Binder notes: antibody Fv against ribosomal protein S24e

Target: 30S ribosomal protein S24e from a Euryarchaeota archaeon, possibly one domain of it: MEILERKDNPLLNRVEIKFVWNHPGEGTPTRKDMVIAAAKSEPNADKNLTYIKDVRTVFGKGRTEGYALIYADKASASIEPDYVSDRHKGLFGEPNEGDGE
Starting template, an antibody Fv, prefixes H: (heavy) and L: (light), each chain numbered sequentially, target residues unprefixed: VH: QVQLVQSGGEVKKPGASVKVSCKASGYNIGDHVMSWVRQAPGQGLEWMGWILQNHGLTKYAQKVQGRVSMTIDTHTSTANMELRSLRSDDTAVYYCAKDLLDLELRGGYYGEAVWGQGTTVTVSS VL: DVVMTQSPLSLPVTLGQPASISCRSSQSLQDLGGNTKLSWFQQRPGQSPRRLIYKASNRASGVPDRFSGSGSGTDFTLKISRVEAEDVGVYYCMQYSDLPVTFGGGTKVEIK

Here is the predicted structure of the unmutated complex.
Amino acid sequence: MEILERKDNPLLNRVEIKFVWNHPGEGTPTRKDMVIAAAKSEPNADKNLTYIKDVRTVFGKGRTEGYALIYADKASASIEPDYVSDRHKGLFGEPNEGDGE
Amino acid sequence: QVQLVQSGGEVKKPGASVKVSCKASGYNIGDHVMSWVRQAPGQGLEWMGWILQNHGLTKYAQKVQGRVSMTIDTHTSTANMELRSLRSDDTAVYYCAKDLLDLELRGGYYGEAVWGQGTTVTVSS
Amino acid sequence: DVVMTQSPLSLPVTLGQPASISCRSSQSLQDLGGNTKLSWFQQRPGQSPRRLIYKASNRASGVPDRFSGSGSGTDFTLKISRVEAEDVGVYYCMQYSDLPVTFGGGTKVEIK
């Protein structure tokens, strides 16, 4: 994953990231792959507070572009619409009571 | 029908505190962003902050940080804004405003923007 | 702070004629997802503000179609295609792309 652009959003307590993933001769990265990579690009980011949006694969080039949101905490992440949060449920196993993520 | 009804006008001395109340009806007050905006006499609009009660989120403008508290009581459907250590330049009409920012929220819909009628706060020695 | 600059400050208009109000921001209001974080408000004399436009170009519910918003990046325009007597008041743009939320200085529309 390569970061094209990064913007802090202090109003919503999140980092906004535009990225590209080059995968020539390989399959398109999964949402899980992109969440892990986006979270890894930011200090102290939590992969369970990271959301991938607007994914587009450039046909025939092995290139996937996307937009990621990395929230500072659970309260801030709770503003994500249900359709976004639902796509990210279960990426890292079944939900657990007391899971510290 | 969504309505925001604010408490009556107040006259305060410098150094005092004021609490402006905003009673909401027609929607669930804790599920929508409530903003506070003030307008000094003959001046434009100045944003003070917002609260999203059911998400546990609050943001204040840096200019009033440390002097302002915004709360919501979901039982009474009432938003409160308290401004402490008042100065003469805090003289303004204070508005509460529902869904001033068009955020996509969990649960799907941010709703129509609605403003209260305003509360005049005068700070004079 | 993001500075919002409106022009003109005062706009005398003849009934039935168009009006155009400019708003310029000191930085781009577009987020990385392509959404423009700009709204327009109308404040009639003695009244609370009312939202006309959100996301630069979307009319709020109940706002007449004579109101339209356009622009992107840092330059935005509110147009009234045919001014009516009820359109008298002060118009404000507002950005919510950065903390704090900031308003333009206002444009006073009057019937001449």

Every structure and every binding call below comes out of computation; nothing here has been measured.

Round 1. The swap is L:L32N, in CDR-L1. In the template, L:L32 is a greasy side chain packed among target E5, R6, K7, E16, I17 and Y67. What the L:L32N variant does to predicted binding, relative to the template, is reduce it, and by a large margin. The template stays as it was. Asparagine now hydrogen-bonds to the backbone of E16 and packs on K18 and Y67, but loses E5, R6, K7 and I17. Elsewhere, H:L101 lets go of L11. The likely reason is that a small polar side chain can't replace the hydrophobic contact leucine makes here.

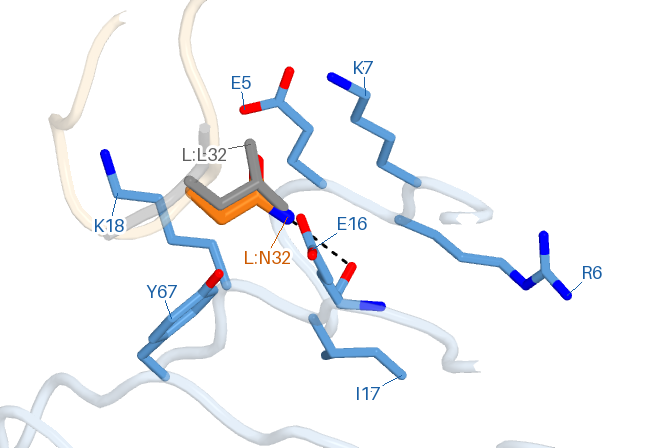
Close-up of L:L32N, with the old side chain in gray, the new one in orange and target E5, R6, K7, E16, I17, K18 and Y67 in blue. Here and below, any dashes link polar atoms that lie close in one sampled model; the text follows the consensus of the predictions, so the two can differ.

Round 2. The swap is L:L99F, in CDR-L3. L:L99 packs on target P10 and L11. Scored L:L99F. Predicted verdict: loss, so the template is kept. Phenylalanine still packs on P10 and L11, and L:S97 picks up a hydrogen bond to K7, while H:L101 drops its contact with L11. The contacts at the site itself don't explain the result; perhaps the bulkier ring simply fits less well.

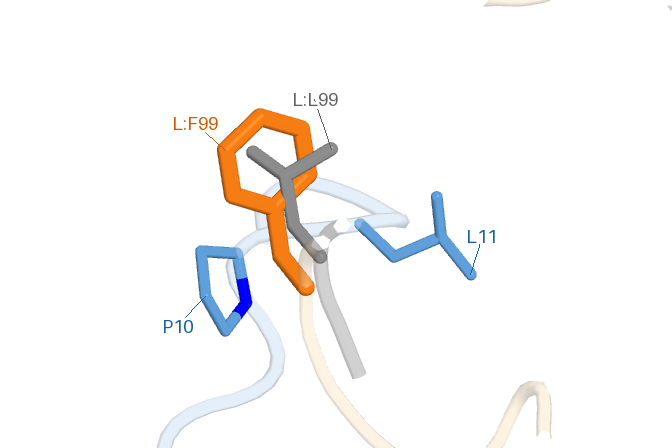
Close-up of L:L99F beside target P10 and L11.

Round 3. Two swaps go in together: L:L32F in CDR-L1 and L:S97V in CDR-L3. L:L32 has the broad contact described in round 1, and L:S97 only brushes target K7 and N9. The double variant's affinity probably sinks below the template's, and neither swap is kept. F32 packs on E5, E16, I17 and Y67 but no longer on R6 or K7, and V97 makes only slight contact with K7. Further off, H:W47 and H:L101 both lose L11, and H:R106 loses its backbone-to-backbone hydrogen bond with I79. The pair can't show which swap is responsible.

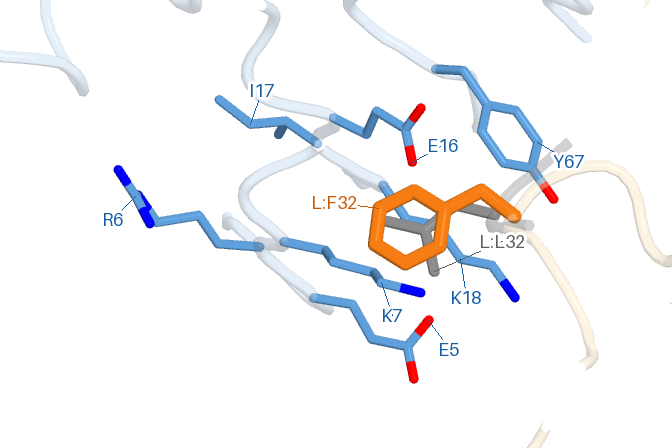
Close-up of L:L32F from this pair, with target E5, R6, K7, E16, I17, K18 and Y67.

Round 4. The swap is H:H55N, in CDR-H2. H:H55 hydrogen-bonds to target S78, both side chain and backbone, and packs on S78 and I79. Given H:H55N, the variant is expected to fall short of the template in binding the target, and the histidine stays. Asparagine keeps both hydrogen bonds but loses the packing. H:R106 gains contact with P81 and the backbone of L:Q30 gains a hydrogen bond to K7, while H:W47 loses L11. A plausible reading is that the smaller side chain satisfies S78 but leaves I79 poorly covered.

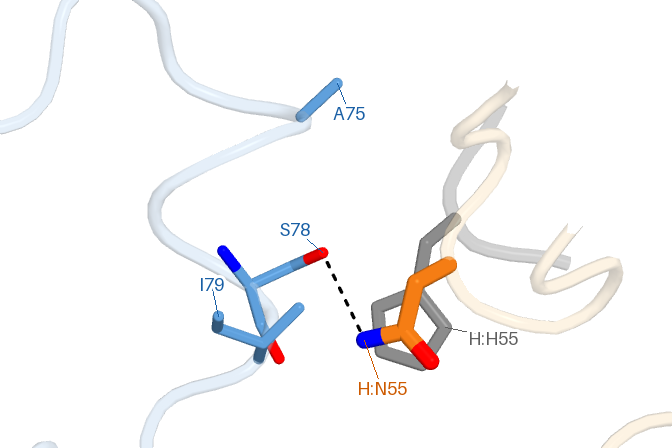
Close-up of H:H55N with target A75, S78 and I79.

Round 5. Two swaps: H:L103N in CDR-H3 and L:L32A in CDR-L1. H:L103 packs on target L12, and L:L32 still fills its place around I17 and Y67. The H:L103N and L:L32A changes together hurt predicted binding badly, and the template stands. The model doesn't settle on a trustworthy bound arrangement, so there are no new contacts to interpret. Both swaps remove hydrophobic surface, which probably matters, but their shares can't be separated.

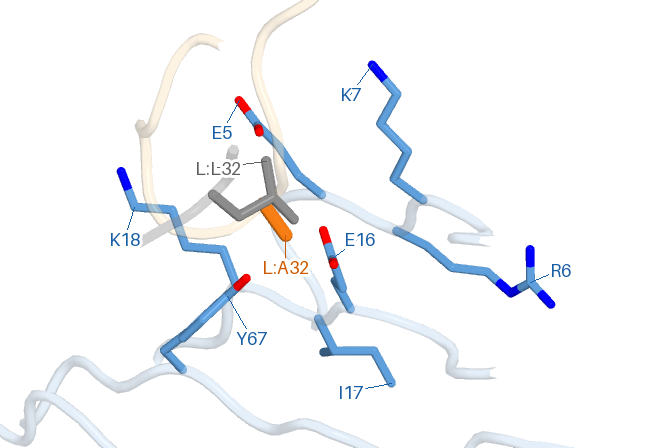
Close-up of L:L32A from this pair, with target E5, R6, K7, E16, I17, K18 and Y67.

Round 6. The swap is H:Y109N, in CDR-H3. H:Y109 has no steady contact with the target. The model suggests that H:Y109N leaves affinity for the target higher than before, so N109 joins the template. Asparagine doesn't touch the target steadily either, and H:L101 even loses its contact with L11. The contacts don't account for the gain. An effect within the antibody itself is possible, but nothing here demonstrates one.

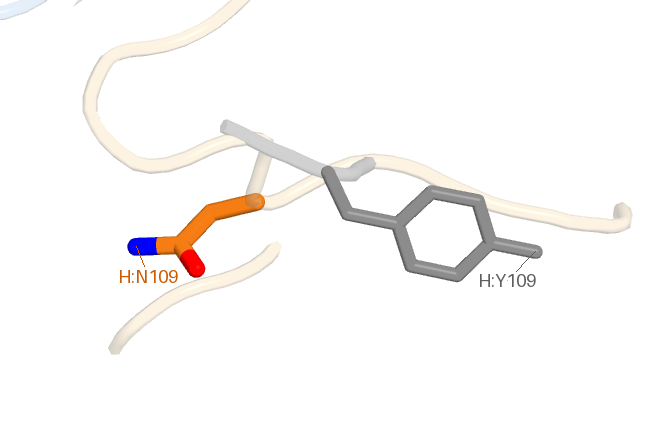
Close-up of H:Y109N, where no target residue is close enough to be drawn.

Round 7. The swap is H:W50L, in CDR-H2. H:W50 packs its large aromatic side chain on target L11. What the H:W50L variant does to predicted binding, relative to the template, is reduce it, and tryptophan stays. Leucine only grazes L11. H:L101 regains L11 and H:R106 packs on I79, but H:W47 loses L11 and H:L57 loses A75 and S76. Leucine is probably too small to cover L11 as tryptophan does.

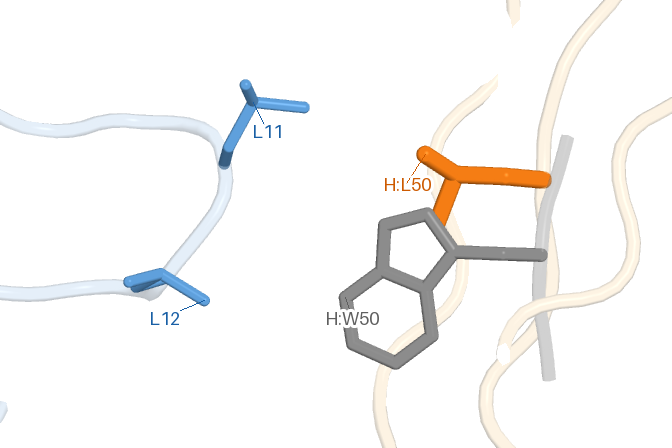
Close-up of H:W50L with target L11 and L12.

Round 8. Two swaps: H:L105S in CDR-H3 and L:L99G in CDR-L3. H:L105 packs on target I79, and L:L99 on P10 and L11. Scored H:L105S with L:L99G. Predicted verdict: loss, and a large one; both leucines stay. S105 makes only light contact with I79, E80 and P81, and G99 only light contact with P10 and L11. L:D98 now packs on K7. Two hydrophobic contacts shrink at once, which probably explains the drop without dividing the blame.

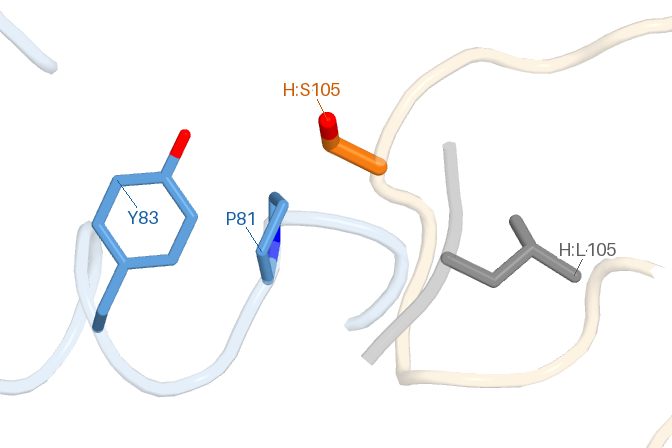
Close-up of H:L105S from this pair, with the old binder laid onto the new pose and target P81 and Y83 drawn.

Round 9. The swap is L:L32F, this time alone and on a template carrying H:N109. L:L32 packs on target E5, R6, K7, E16, I17, K18 and Y67. The L:L32F variant's affinity probably rises above the template's, and F32 is carried forward. The ring keeps all of those contacts except R6. A larger aromatic surface likely suits a patch that combines I17 and Y67 with the side chains of two lysines. Round 3 paired this swap with L:S97V and lost, so either that valine or the older background may have been at fault.

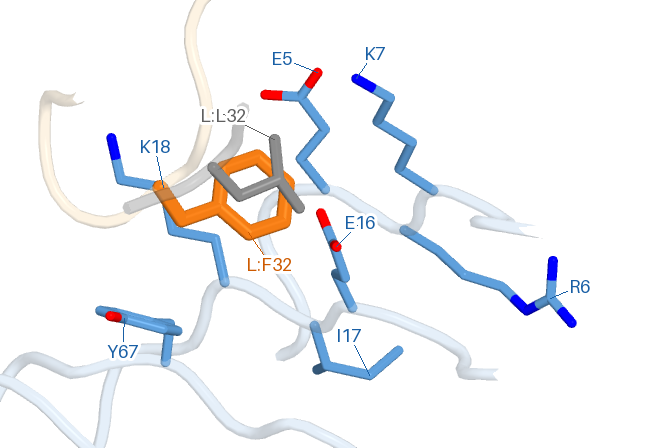
Close-up of L:L32F made alone, with target E5, R6, K7, E16, I17, K18 and Y67.

Round 10. The swap is H:R106G, in CDR-H3. H:R106 hydrogen-bonds to the backbone of target S78, and packs on and forms a salt bridge with D82. Given H:R106G, the variant is expected to equal the template in binding the target. With no gain to take, arginine stays. Glycine makes only faint contact with I79, E80, P81 and D82. The salt bridge therefore seems to add little overall, perhaps because burying charge costs about as much as the pairing returns.

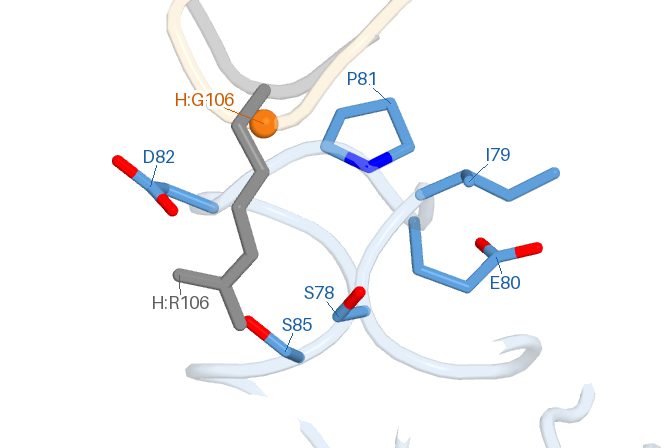
Close-up of H:R106G with target S78, I79, E80, P81, D82 and S85.

Round 11. The swap is H:K59S, in CDR-H2. H:K59 hydrogen-bonds to target N13 and to the backbone of P10. The H:K59S change hurts predicted binding severely, and lysine stays. Serine has no steady target contact. L:S97 gains a hydrogen bond to K7, but H:W47 and L:V101 lose L11, and H:L57 loses A75. Serine is polar too, so the likely problem is length: it is too short to reach what lysine reaches.

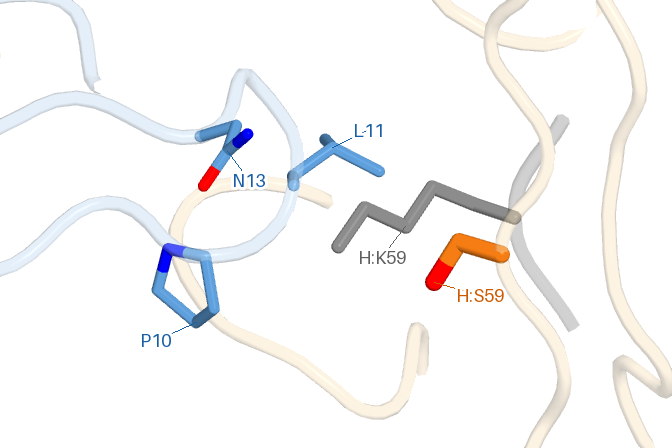
Close-up of H:K59S with target P10, L11 and N13.

Round 12. Two swaps: H:L105M in CDR-H3 and L:Q30E in CDR-L1. H:L105 packs on target I79, and L:Q30 sits lightly against K7. The model suggests that H:L105M with L:Q30E leaves affinity for the target higher than before, and both enter the template. M105 still packs on I79, while the backbone of E30 now hydrogen-bonds to K7. A negative charge near a lysine is probably favorable, but the pair shares the credit.

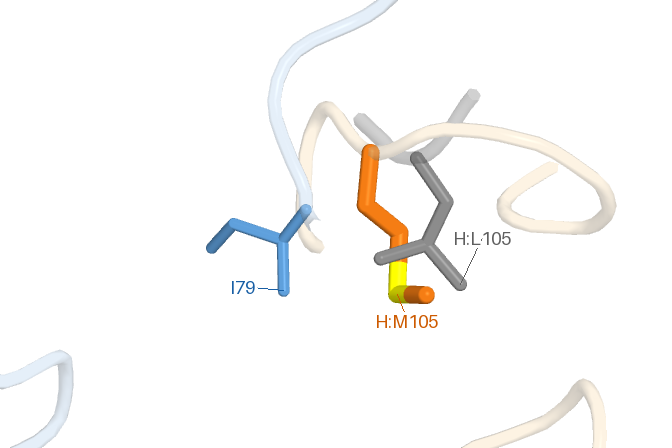
Close-up of H:L105M from this pair, with target I79.

Round 13. Two swaps: L:F32I in CDR-L1 and L:L99S in CDR-L3. L:F32 packs on target E5, K7, E16, I17, K18 and Y67, and L:L99 on P10 and L11. What this double variant does to predicted binding, relative to the template, is reduce it; F32 and L99 stay. I32 loses K7 but gains a backbone hydrogen bond to E16, and S99 still packs on P10 and L11. Both swaps give up hydrophobic bulk, a likely but unseparated cause.

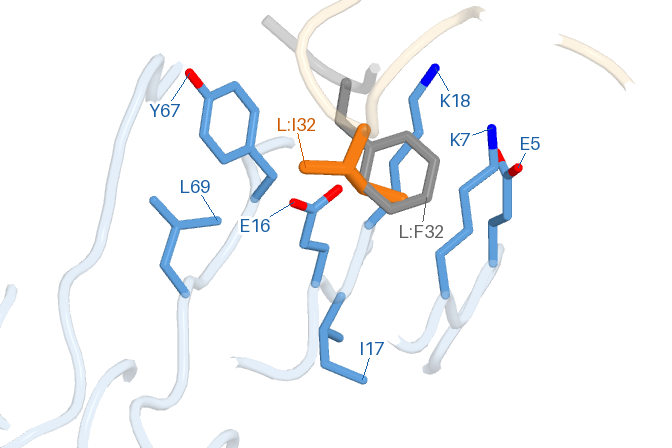
Close-up of L:F32I from this pair, with target E5, K7, E16, I17, K18, Y67 and L69.

Round 14. Two swaps: H:H55F in CDR-H2 and H:L101K in CDR-H3. H:H55 hydrogen-bonds to target S78 and packs on S78 and I79, and H:L101 packs on L11. Scored H:H55F with H:L101K. Predicted verdict: loss, again a large one, and the template is unchanged. No reliable bound arrangement emerges, so no new contacts can be read. Phenylalanine's side chain can't hydrogen-bond to S78, and lysine brings charge towards a leucine; either could be to blame.

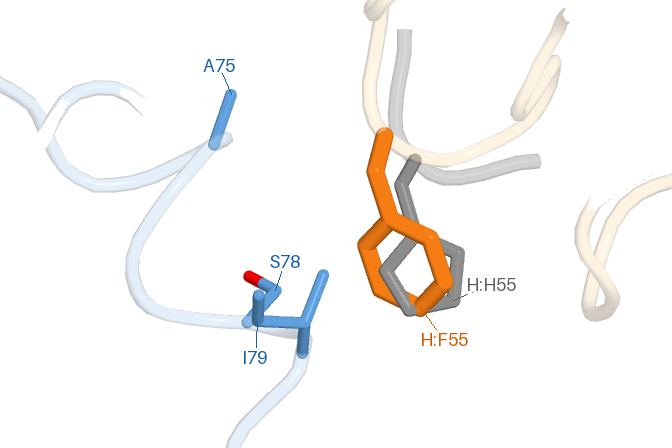
Close-up of H:H55F from this pair, with target A75, S78 and I79.

Round 15. The swap is H:K59L, in CDR-H2. H:K59 still hydrogen-bonds to target N13 and the backbone of P10. The H:K59L variant's affinity probably sinks below the template's, so lysine remains. Leucine packs on L11 instead, and both hydrogen bonds are gone. The new greasy contact apparently doesn't repay the lost polar ones.

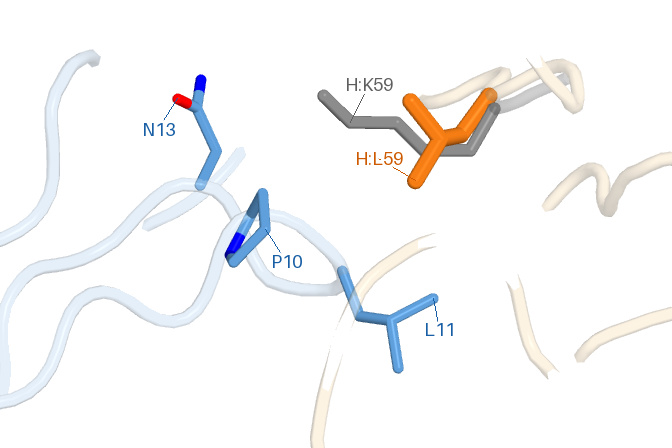
Close-up of H:K59L with target P10, L11 and N13.

Round 16. Two swaps: H:E104F in CDR-H3 and L:D98I in CDR-L3. H:E104 lies lightly against target I79 and P81, and L:D98 against P10 and L11. Given H:E104F with L:D98I, the variant is expected to fall far short of the template in binding the target, and neither is kept. The model finds no dependable arrangement of the complex, so the contacts can't explain why. Both swaps trade an acid for a bulky hydrophobic, and their effects can't be told apart.

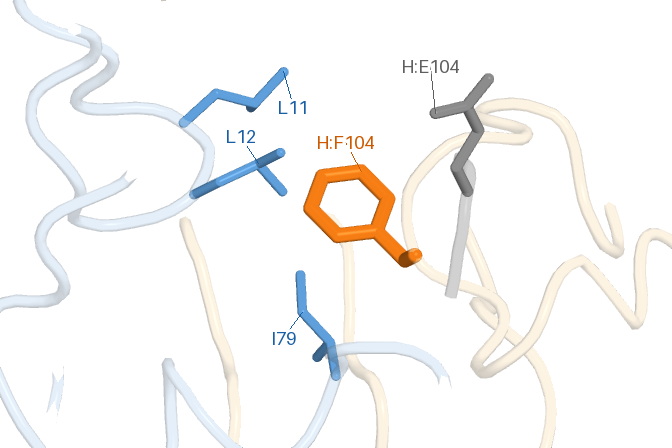
Close-up of H:E104F from this pair, with the variant laid onto the earlier design's pose and target L11, L12 and I79 drawn.

Round 17. Two swaps: L:F32L in CDR-L1 and L:Y96V in CDR-L3. L:F32 packs on the I17 and Y67 patch, and L:Y96 makes slight contact with target L11. The L:F32L and L:Y96V changes together hurt predicted binding, and the template holds. L32 regains R6 and keeps the rest, and V96 still only skims L11. H:E104 now packs on P81 and Y83 and hydrogen-bonds to Y83, but H:H55, H:M105 and H:R106 all lose contacts with I79. That loss may explain the result, though not which swap causes it.

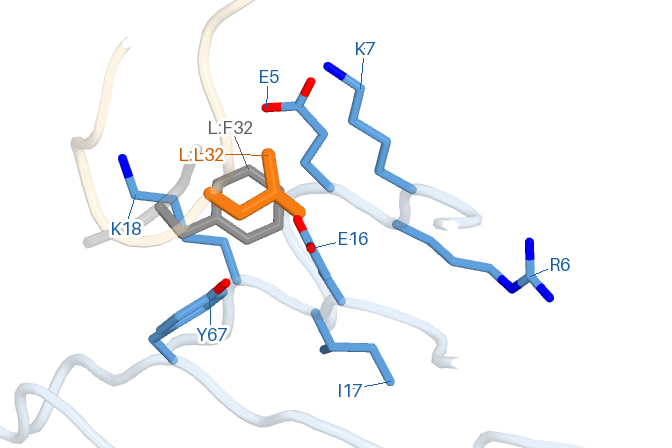
Close-up of L:F32L from this pair, with target E5, R6, K7, E16, I17, K18 and Y67.

Round 18. The swap is H:K59A, in CDR-H2. H:K59 has the same hydrogen bonds to target N13 and the backbone of P10. The model suggests that H:K59A leaves affinity for the target much lower than before, and lysine stays. Alanine has no steady target contact. H:L57 gains L12 but loses A75, H:W47 loses L11 and H:R106 no longer packs on D82. The likely reason is that alanine can neither reach nor hydrogen-bond as lysine does.

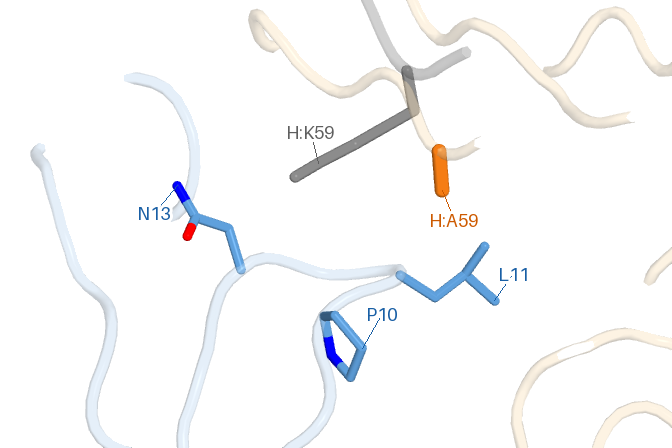
Close-up of H:K59A with target P10, L11 and N13.

The best design is the round 12 template, which carries H:Y109N, L:L32F, H:L105M and L:Q30E and is predicted to bind far better than the start: VH: QVQLVQSGGEVKKPGASVKVSCKASGYNIGDHVMSWVRQAPGQGLEWMGWILQNHGLTKYAQKVQGRVSMTIDTHTSTANMELRSLRSDDTAVYYCAKDLLDLEMRGGNYGEAVWGQGTTVTVSS VL: DVVMTQSPLSLPVTLGQPASISCRSSQSLEDFGGNTKLSWFQQRPGQSPRRLIYKASNRASGVPDRFSGSGSGTDFTLKISRVEAEDVGVYYCMQYSDLPVTFGGGTKVEIK

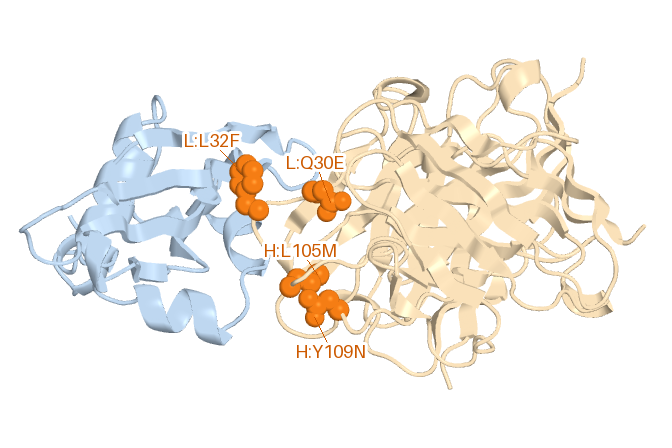
The whole final complex, with the target in pale blue, the binder in pale orange and the side chains that differ from the start as orange spheres.

What this target wants from a binder

The predictions favor a hydrophobic interface with a few well-placed polar contacts. Target L11 is its center, covered by H:W47, H:W50, H:L101, L:L99 and L:V101. Position H:50 wants a large aromatic, since leucine there loses. L:99 favors leucine: phenylalanine alone loses, while serine and glycine lose only in pairs, so the case against them is weaker.

L:32 wants a large hydrophobic side chain against I17, Y67 and the neighboring lysines. Phenylalanine beats leucine when swapped alone, and asparagine is much worse. Alanine and isoleucine also lose, but alongside other swaps.

H:59 has the clearest rule: keep lysine. Serine, alanine and leucine each lose on their own, so the position seems to need both reach and hydrogen bonding to N13 and the backbone of P10. H:55 favors histidine, which hydrogen-bonds to S78 and also covers I79. H:105 should stay hydrophobic; methionine is in the best design, though it arrived with L:Q30E, whose acid probably suits nearby K7.

H:106 is more forgiving, as glycine does about as well as arginine despite losing the salt bridge to D82. H:109 favors asparagine over tyrosine for reasons the contacts don't show. The main things to avoid are small or polar replacements where the binder covers L11, I17 or I79, and any swap at H:59 that gives up lysine's hydrogen bonds.